Q: What are the target and the starting design, and how do they sit together?

A: The target is a MaoC family dehydratase from Actinomycetota: MAVRVVDGVQGLRELVGETIGPSDPIEITQQRIDAYADVCGDYQWIHTDPERAADQSPFGKTIAHGNLTLSLVEGIRLTLLEQRGVKMGINYGFEKIRYPAPVPVDSKLIGTVEIASVEDLGGGWWHVVSRFDLRVEGAEKPSCVAESVTRLLADE

The binder is a nanobody, numbered sequentially rather than by an antibody scheme: QVQLQESGGGLVQAGGSLRLSCAASGRTDSIYVIGWFRQAPGTEREFVAAIVWDSGATYYADSVKGRFTISIDKAKNTVYLQMNSLKPEDTAVYYCAALAWTDEGEFETYWGQGTQVTVSS

Folding the sequences together gives this model.
Amino acid sequence: MAVRVVDGVQGLRELVGETIGPSDPIEITQQRIDAYADVCGDYQWIHTDPERAADQSPFGKTIAHGNLTLSLVEGIRLTLLEQRGVKMGINYGFEKIRYPAPVPVDSKLIGTVEIASVEDLGGGWWHVVSRFDLRVEGAEKPSCVAESVTRLLADE
Amino acid sequence: QVQLQESGGGLVQAGGSLRLSCAASGRTDSIYVIGWFRQAPGTEREFVAAIVWDSGATYYADSVKGRFTISIDKAKNTVYLQMNSLKPEDTAVYYCAALAWTDEGEFETYWGQGTQVTVSS
């Protein structure tokens, strides 16, 4: 609902260790899974064949690609945090990604973000690690744990 | 290849309990998810419960939630289905099923032979 406004890199440093969220639920429909299959080229039956999955998957239904779940972290960040006082941000990569539990079709995912560290690189650049937890609503175990790395150029 | 062998089926009165076992062998390091389906005569096979091999996350069909518990003993490569408060509607052949990676890089489901559970009224 309300986005957390972050003023400059100092605002991020003040958030270190605080969990932000949860996000609004994101429904993982078969249409979304099929669209991601088109994007990534992974058409395996466990994702894209509901009839076979009902018959042969131990879940009894299709499941999302793990990387589809991961792909949602930036959208979730944008609903939870509004970063101000930076000239640019670069998606530098991830330190850690894990998929402890699958996401069956028609699940609703919720996410949280924690700023894990903010490191001064010099020259106005900062190395920011954000820890995401995405899980099916009500689940005890996450479906995705990711440490996203962003490099920010501070606004003078 | 993954091989699955069920055991523990039998006859039980309504309200009773049974524990099914599924021993996995072969390429068990390729197992992603393992669980149980059941099939009564004249019906389609239906999902009962599943557990993620590495993380232990569990999933249940609505019809068994709160009565059945799936668990895993990875040291024995064995999955258990504890069935409590059994009803005549639970009567079926119960199949262990594992979703595993093949050498070709695709998922395939491996099935056990099934074990009969009969719940008398």

All structures and outcomes here are predictions, not experimental results. Binder Val33, Phe37, Phe47 and Ala50 gather around the target's Pro58–Phe59 loop. CDR2 lies along target Pro100 to Pro104 and Lys141, while CDR3 meets target Gln44, Trp45, Ile46 and Gln56.

Q: In CDR1, p.Val33Ala shortens a side chain resting on target Pro58 and Phe59. Which is predicted to bind more tightly, mutant or starting design?

A: The mutant, by far, so it becomes the incumbent. Ala33 touches only Phe59, but binder Tyr32, Ala50 and Val52 now reach that ring too. The smaller residue probably lets it settle further in.

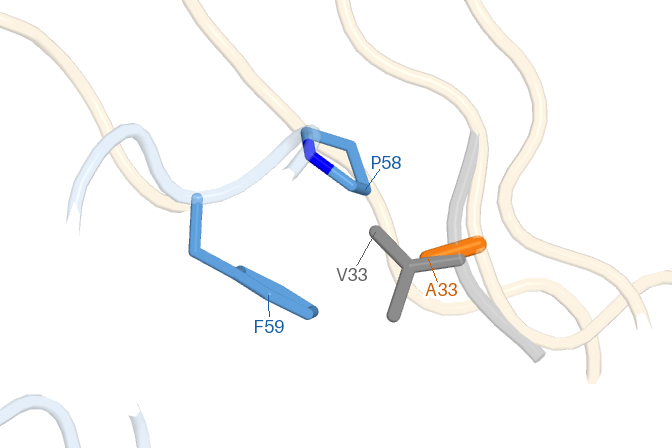
Close-up of p.Val33Ala by target Pro58 and Phe59, with the old side chain gray, the new one orange and target residues blue. Throughout, dashed lines are the polar contacts of just the one model drawn; only those that persist from model to model count as bonds in the text.

Q: Binder Tyr32 now leans on target Phe59. How does p.Tyr32Gln alter the predicted interaction?

A: It is greatly diminished, and no reliable binding mode emerges. A polar amide may be a poor neighbour for this hydrophobic patch.

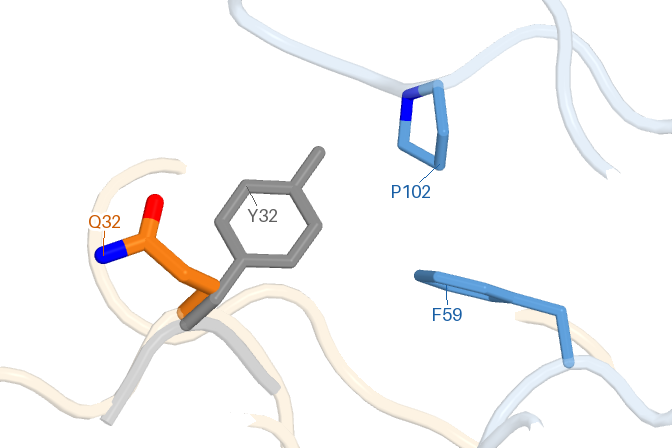
p.Tyr32Gln with target Phe59 and Pro102.

Q: Binder Gly35 grazes target Pro58, Ala57 contacts target Ala101 and Lys141, and Thr109 lies against target Gln56, hydrogen-bonding to its backbone. What affinity change is expected from p.Gly35Arg, p.Ala57Ser and p.Thr109Ala together?

A: A large decrease, with no dependable placement. Arginine may not fit beside Pro58, and alanine lacks threonine's hydroxyl, but the effects cannot be separated.

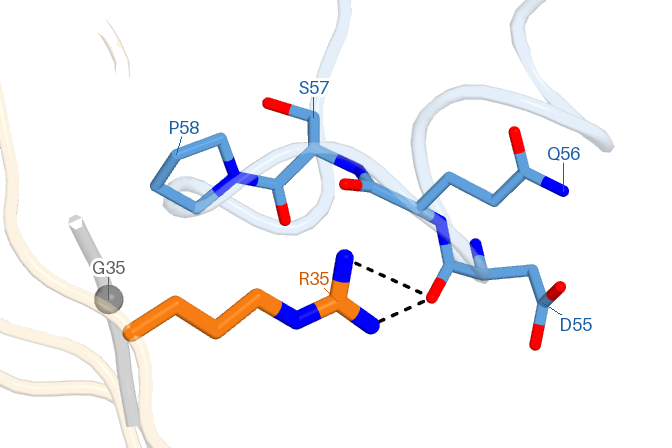
p.Gly35Arg beside target Asp55, Gln56, Ser57 and Pro58.

Q: Does p.Thr109Val alone, at that same contact with target Gln56, favour or disfavour predicted binding?

A: It disfavours it. Valine touches target Trp45 and Gln56, and binder Ser55 gains a backbone hydrogen bond to target Lys141, but the bond to Gln56 is gone. Since valine has nearly threonine's shape, the hydroxyl seems to be what counts.

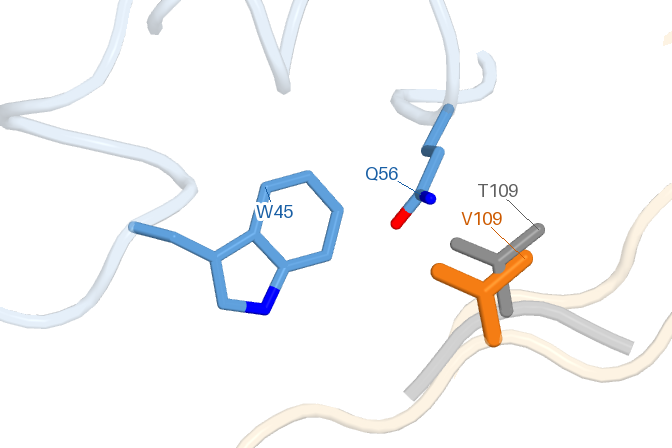
p.Thr109Val with target Trp45 and Gln56.

Q: In CDR2, Gly56 just brushes target Lys141. Does p.Gly56Thr affect modelled binding?

A: It doesn't appear to, and the incumbent stays. Threonine is equally peripheral, which suggests spare room here.

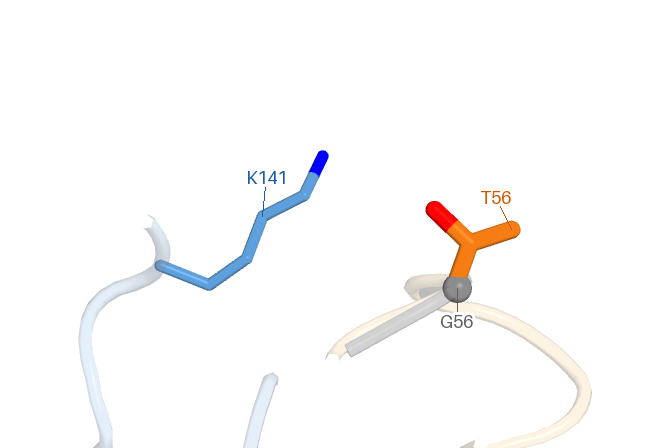
p.Gly56Thr near target Lys141.

Q: Take p.Tyr32Val, p.Gly56Arg and p.Leu99Met. Tyr32 meets target Phe59, Gly56 skirts target Lys141, and Leu99 nestles against target Trp45, Ile46 and Pro58. Is mutant or incumbent the tighter predicted binder?

A: The incumbent, by a wide margin. The mutant's position is uncertain. Arginine might repel Lys141, or either hydrophobic swap might spoil the fit.

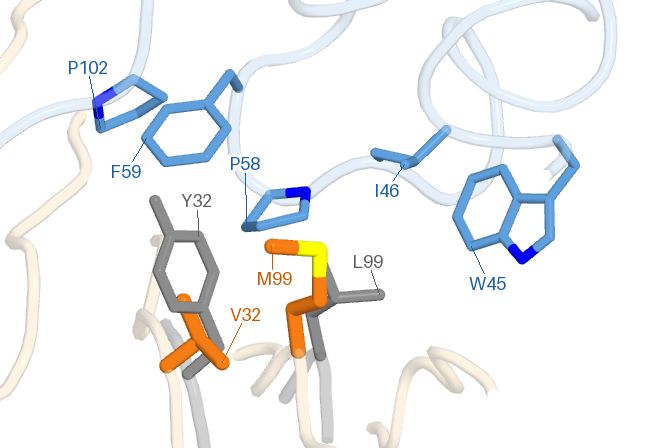
p.Leu99Met and p.Tyr32Val among target Trp45, Ile46, Pro58 and Phe59.

Q: Binder Ser55 rests on target Pro100 and hydrogen-bonds to its backbone. What does p.Ser55Arg do to the modelled interaction?

A: It diminishes it. Arginine still touches Pro100 and gains a backbone hydrogen bond to target Lys141, but loses the original bond and comes close to target Arg98. That loss and the neighbouring positive charge are plausible causes.

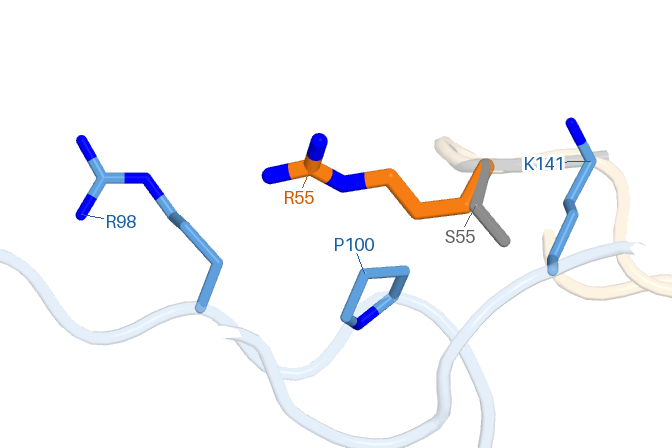
p.Ser55Arg with target Arg98, Pro100 and Lys141.

Q: Binder Ala33 touches target Phe59. Binder Tyr59 covers target Phe59, Pro102 and Pro104, hydrogen-bonding to Pro102's backbone. Binder Phe107 meets target Ile46 and forms a backbone hydrogen bond with target Trp45. How should affinity change with p.Ala33Leu, p.Tyr59Lys and p.Phe107Arg?

A: A steep decrease is predicted, without a convincing complex. Charges replace aromatic rings on nonpolar surfaces, and bulk returns to position 33. Any of these could be responsible.

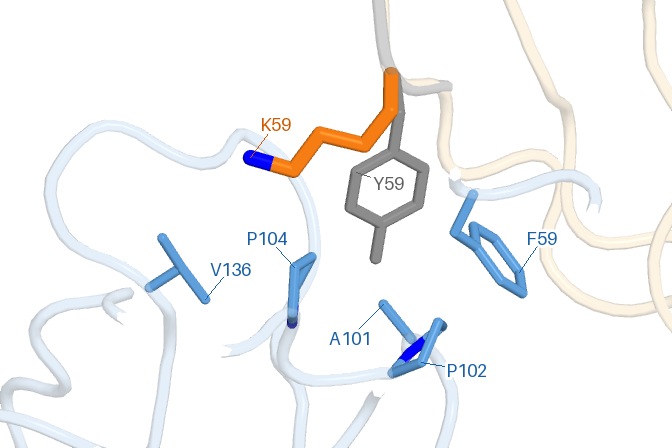
p.Tyr59Lys, laid onto the earlier design's pose, with target Phe59, Pro102 and Pro104.

Q: Binder Ile34 and Gly56 only skim target Pro58 and Lys141, respectively, while Ser55 bonds to target Pro100. Do p.Ile34Val, p.Ser55Thr and p.Gly56Ala favour binding in the prediction?

A: They do, and this mutant becomes the incumbent. Threonine keeps the hydrogen bond and packing at Pro100, and the other two remain marginal. The contacts don't explain the gain or single out a mutation.

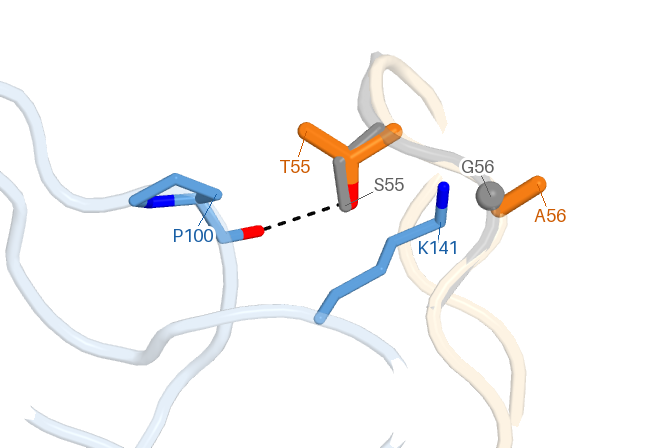
p.Ser55Thr and p.Gly56Ala beside target Pro100 and Lys141.

Q: Binder Ala57 sits against target Ala101. Does p.Ala57Lys affect predicted binding?

A: It seems to: binding weakens sharply, and no trustworthy arrangement remains. Lysine may be too long for this spot, and would bring positive charge near target Lys141.

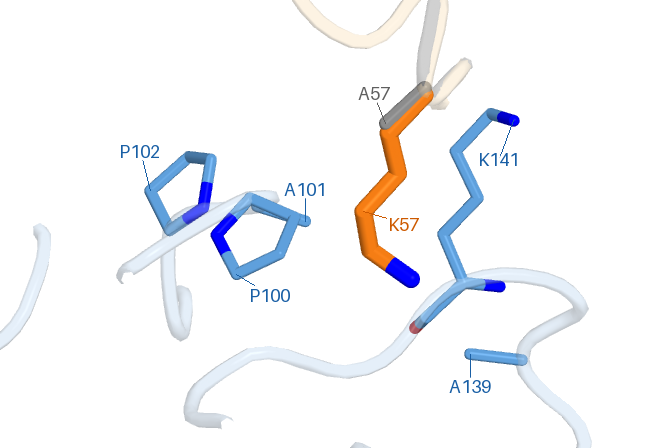
p.Ala57Lys, laid onto the earlier design's pose, with target Ala101, Pro102 and Lys141.

Q: Binder Ala50 contacts target Pro58 and Phe59, while Thr55 and Thr109 bond to the backbones of target Pro100 and Gln56. With p.Ala50Leu, p.Thr55Glu and p.Thr109Pro, which design is expected to hold tighter?

A: The incumbent, by far. The mutant finds no clear seat. Both hydroxyls disappear and leucine may crowd the target loop, though their separate costs are unknown.

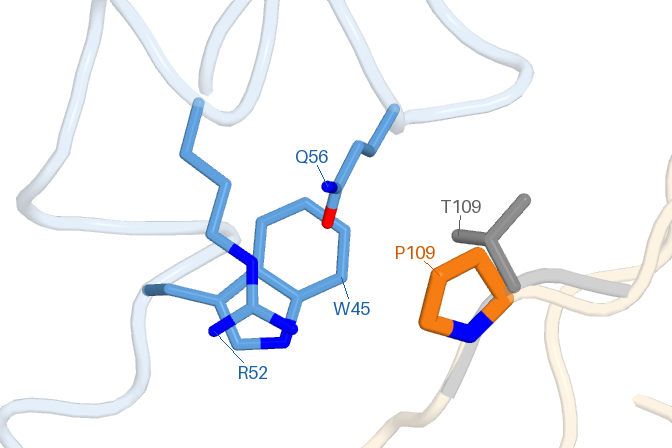
p.Thr109Pro with target Trp45, Arg52 and Gln56.

Q: How does adding a methyl with p.Gly35Ala, where glycine hardly reaches target Pro58, alter the computed interaction?

A: It is greatly diminished, even though binder Ala35 and Ala33 both now press on Pro58. The proline may need the space glycine leaves, which would also fit the result for the mutant containing Arg35.

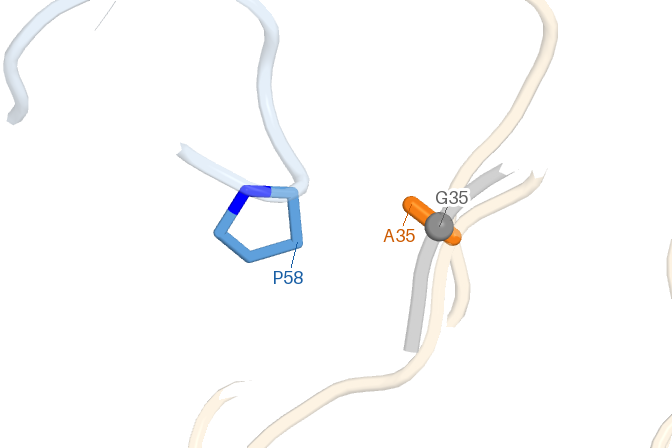
p.Gly35Ala beside target Pro58.

Q: What affinity change is expected from p.Leu99Phe, at the CDR3 contact with target Trp45, Ile46 and Pro58?

A: A large decrease. Phenylalanine keeps those partners, and binder Ala33 gains Pro58. However, binder Phe107 loses its hydrogen bond to Trp45 and its contact with Ile46, and Thr109 stops packing against target Gln56. The bigger ring probably pushes the rest of CDR3 away.

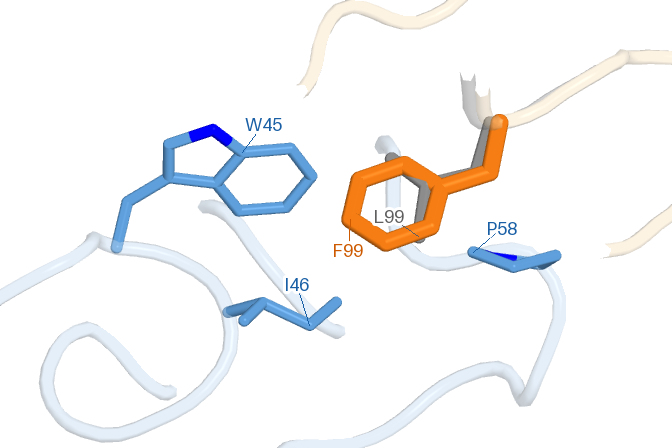
p.Leu99Phe with target Trp45, Ile46 and Pro58.

Q: Binder Tyr32 touches target Phe59, Ala50 touches target Pro58 and Phe59, and Leu99 touches target Trp45, Ile46 and Pro58. Is predicted binding favoured or disfavoured by p.Tyr32Leu, p.Ala50Thr and p.Leu99Ala?

A: Strongly disfavoured, with no well-defined complex. Alanine might leave a hollow at 99 and threonine might crowd position 50, but neither is isolated here.

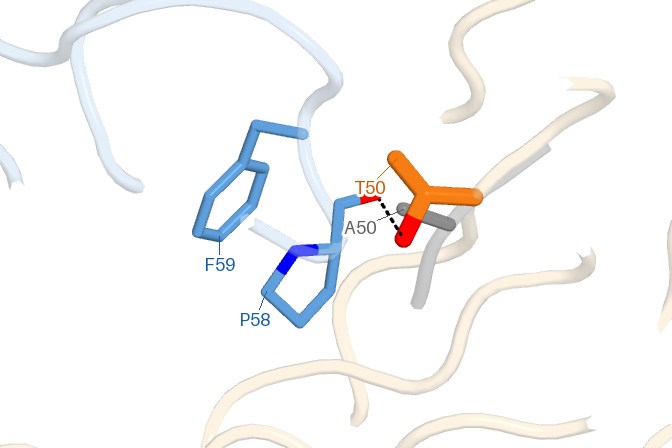
p.Ala50Thr beside target Pro58 and Phe59.

Q: Now p.Tyr32Leu, at the target Phe59 contact, is paired with p.Phe107Trp, where phenylalanine meets target Ile46 and bonds through the backbone to target Trp45. Is modelled binding affected?

A: It seems so: binding improves, making this the incumbent. Trp107 keeps the hydrogen bond and lies against both Trp45 and Ile46, while Leu32 makes no consistent target contact. The broader ring is a plausible contributor, though neither mutation appears alone. Position 32 evidently need not be aromatic, so lost packing may not be the whole story for glutamine there.

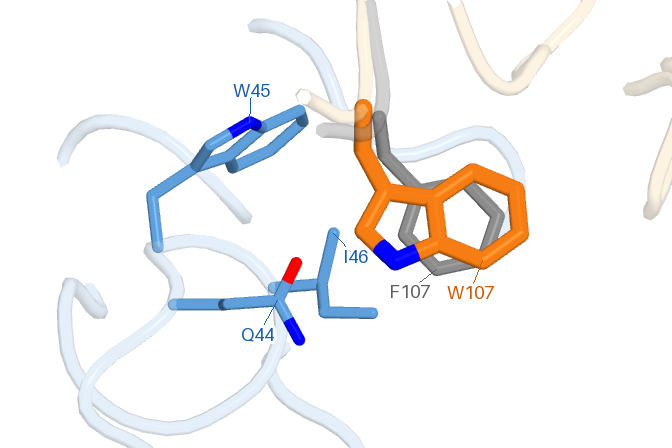
p.Phe107Trp with target Gln44, Trp45 and Ile46.

Q: Binder Ala33 now meets target Pro58 and Phe59, and binder Tyr59 still spans target Phe59, Pro102 and Pro104, bonding to Pro102. With p.Ala33Ile and p.Tyr59Leu, is mutant or incumbent predicted to bind more tightly?

A: The incumbent, by a long way, and the mutant cannot be placed with confidence. Isoleucine restores branching at 33, and leucine lacks tyrosine's ring and hydroxyl. Either could explain it.

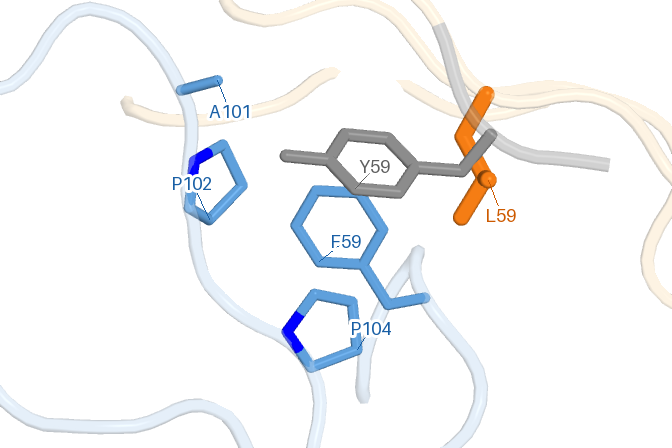
p.Tyr59Leu with target Phe59, Ala101, Pro102 and Pro104.

Q: Which design is best overall?

A: The one carrying p.Tyr32Leu, p.Val33Ala, p.Ile34Val, p.Ser55Thr, p.Gly56Ala and p.Phe107Trp: QVQLQESGGGLVQAGGSLRLSCAASGRTDSILAVGWFRQAPGTEREFVAAIVWDTAATYYADSVKGRFTISIDKAKNTVYLQMNSLKPEDTAVYYCAALAWTDEGEWETYWGQGTQVTVSS

It is predicted to bind far better than the start, with moderate confidence in the interface. Its framework Arg45 also forms a salt bridge and a hydrogen bond with target Asp55.

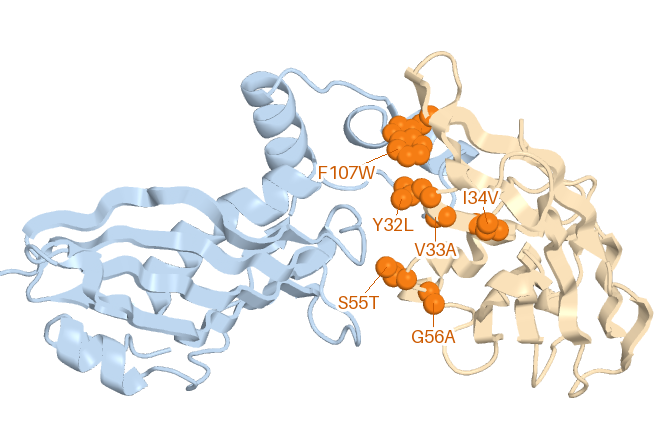
The final complex, with the target pale blue, the binder pale orange and side chains that differ from the start as orange spheres.

Q: What does this target want from a binder?

A: The predictions favour room for target Pro58 and Phe59: binder Ala33 and Gly35, with Ala50, Val52, Phe37 and Phe47 completing a nonpolar cradle. Binder Tyr59 spans target Phe59, Pro102 and Pro104, though it is never changed alone. Against target Trp45 and Ile46, they favour leucine at binder 99 and a large aromatic at 107, while binder Trp101 covers target Gln44. Small hydroxyl side chains at binder 55 and 109 suit the backbones of target Pro100 and Gln56, and position 56 accepts modest changes.

They disfavour added bulk at binder 33, 35 and 99, glutamine at 32, and long positive side chains at 55 and 57, near target Arg98 and Lys141. Extra contacts are not expected to help if they crowd the target loop or cost an existing hydrogen bond.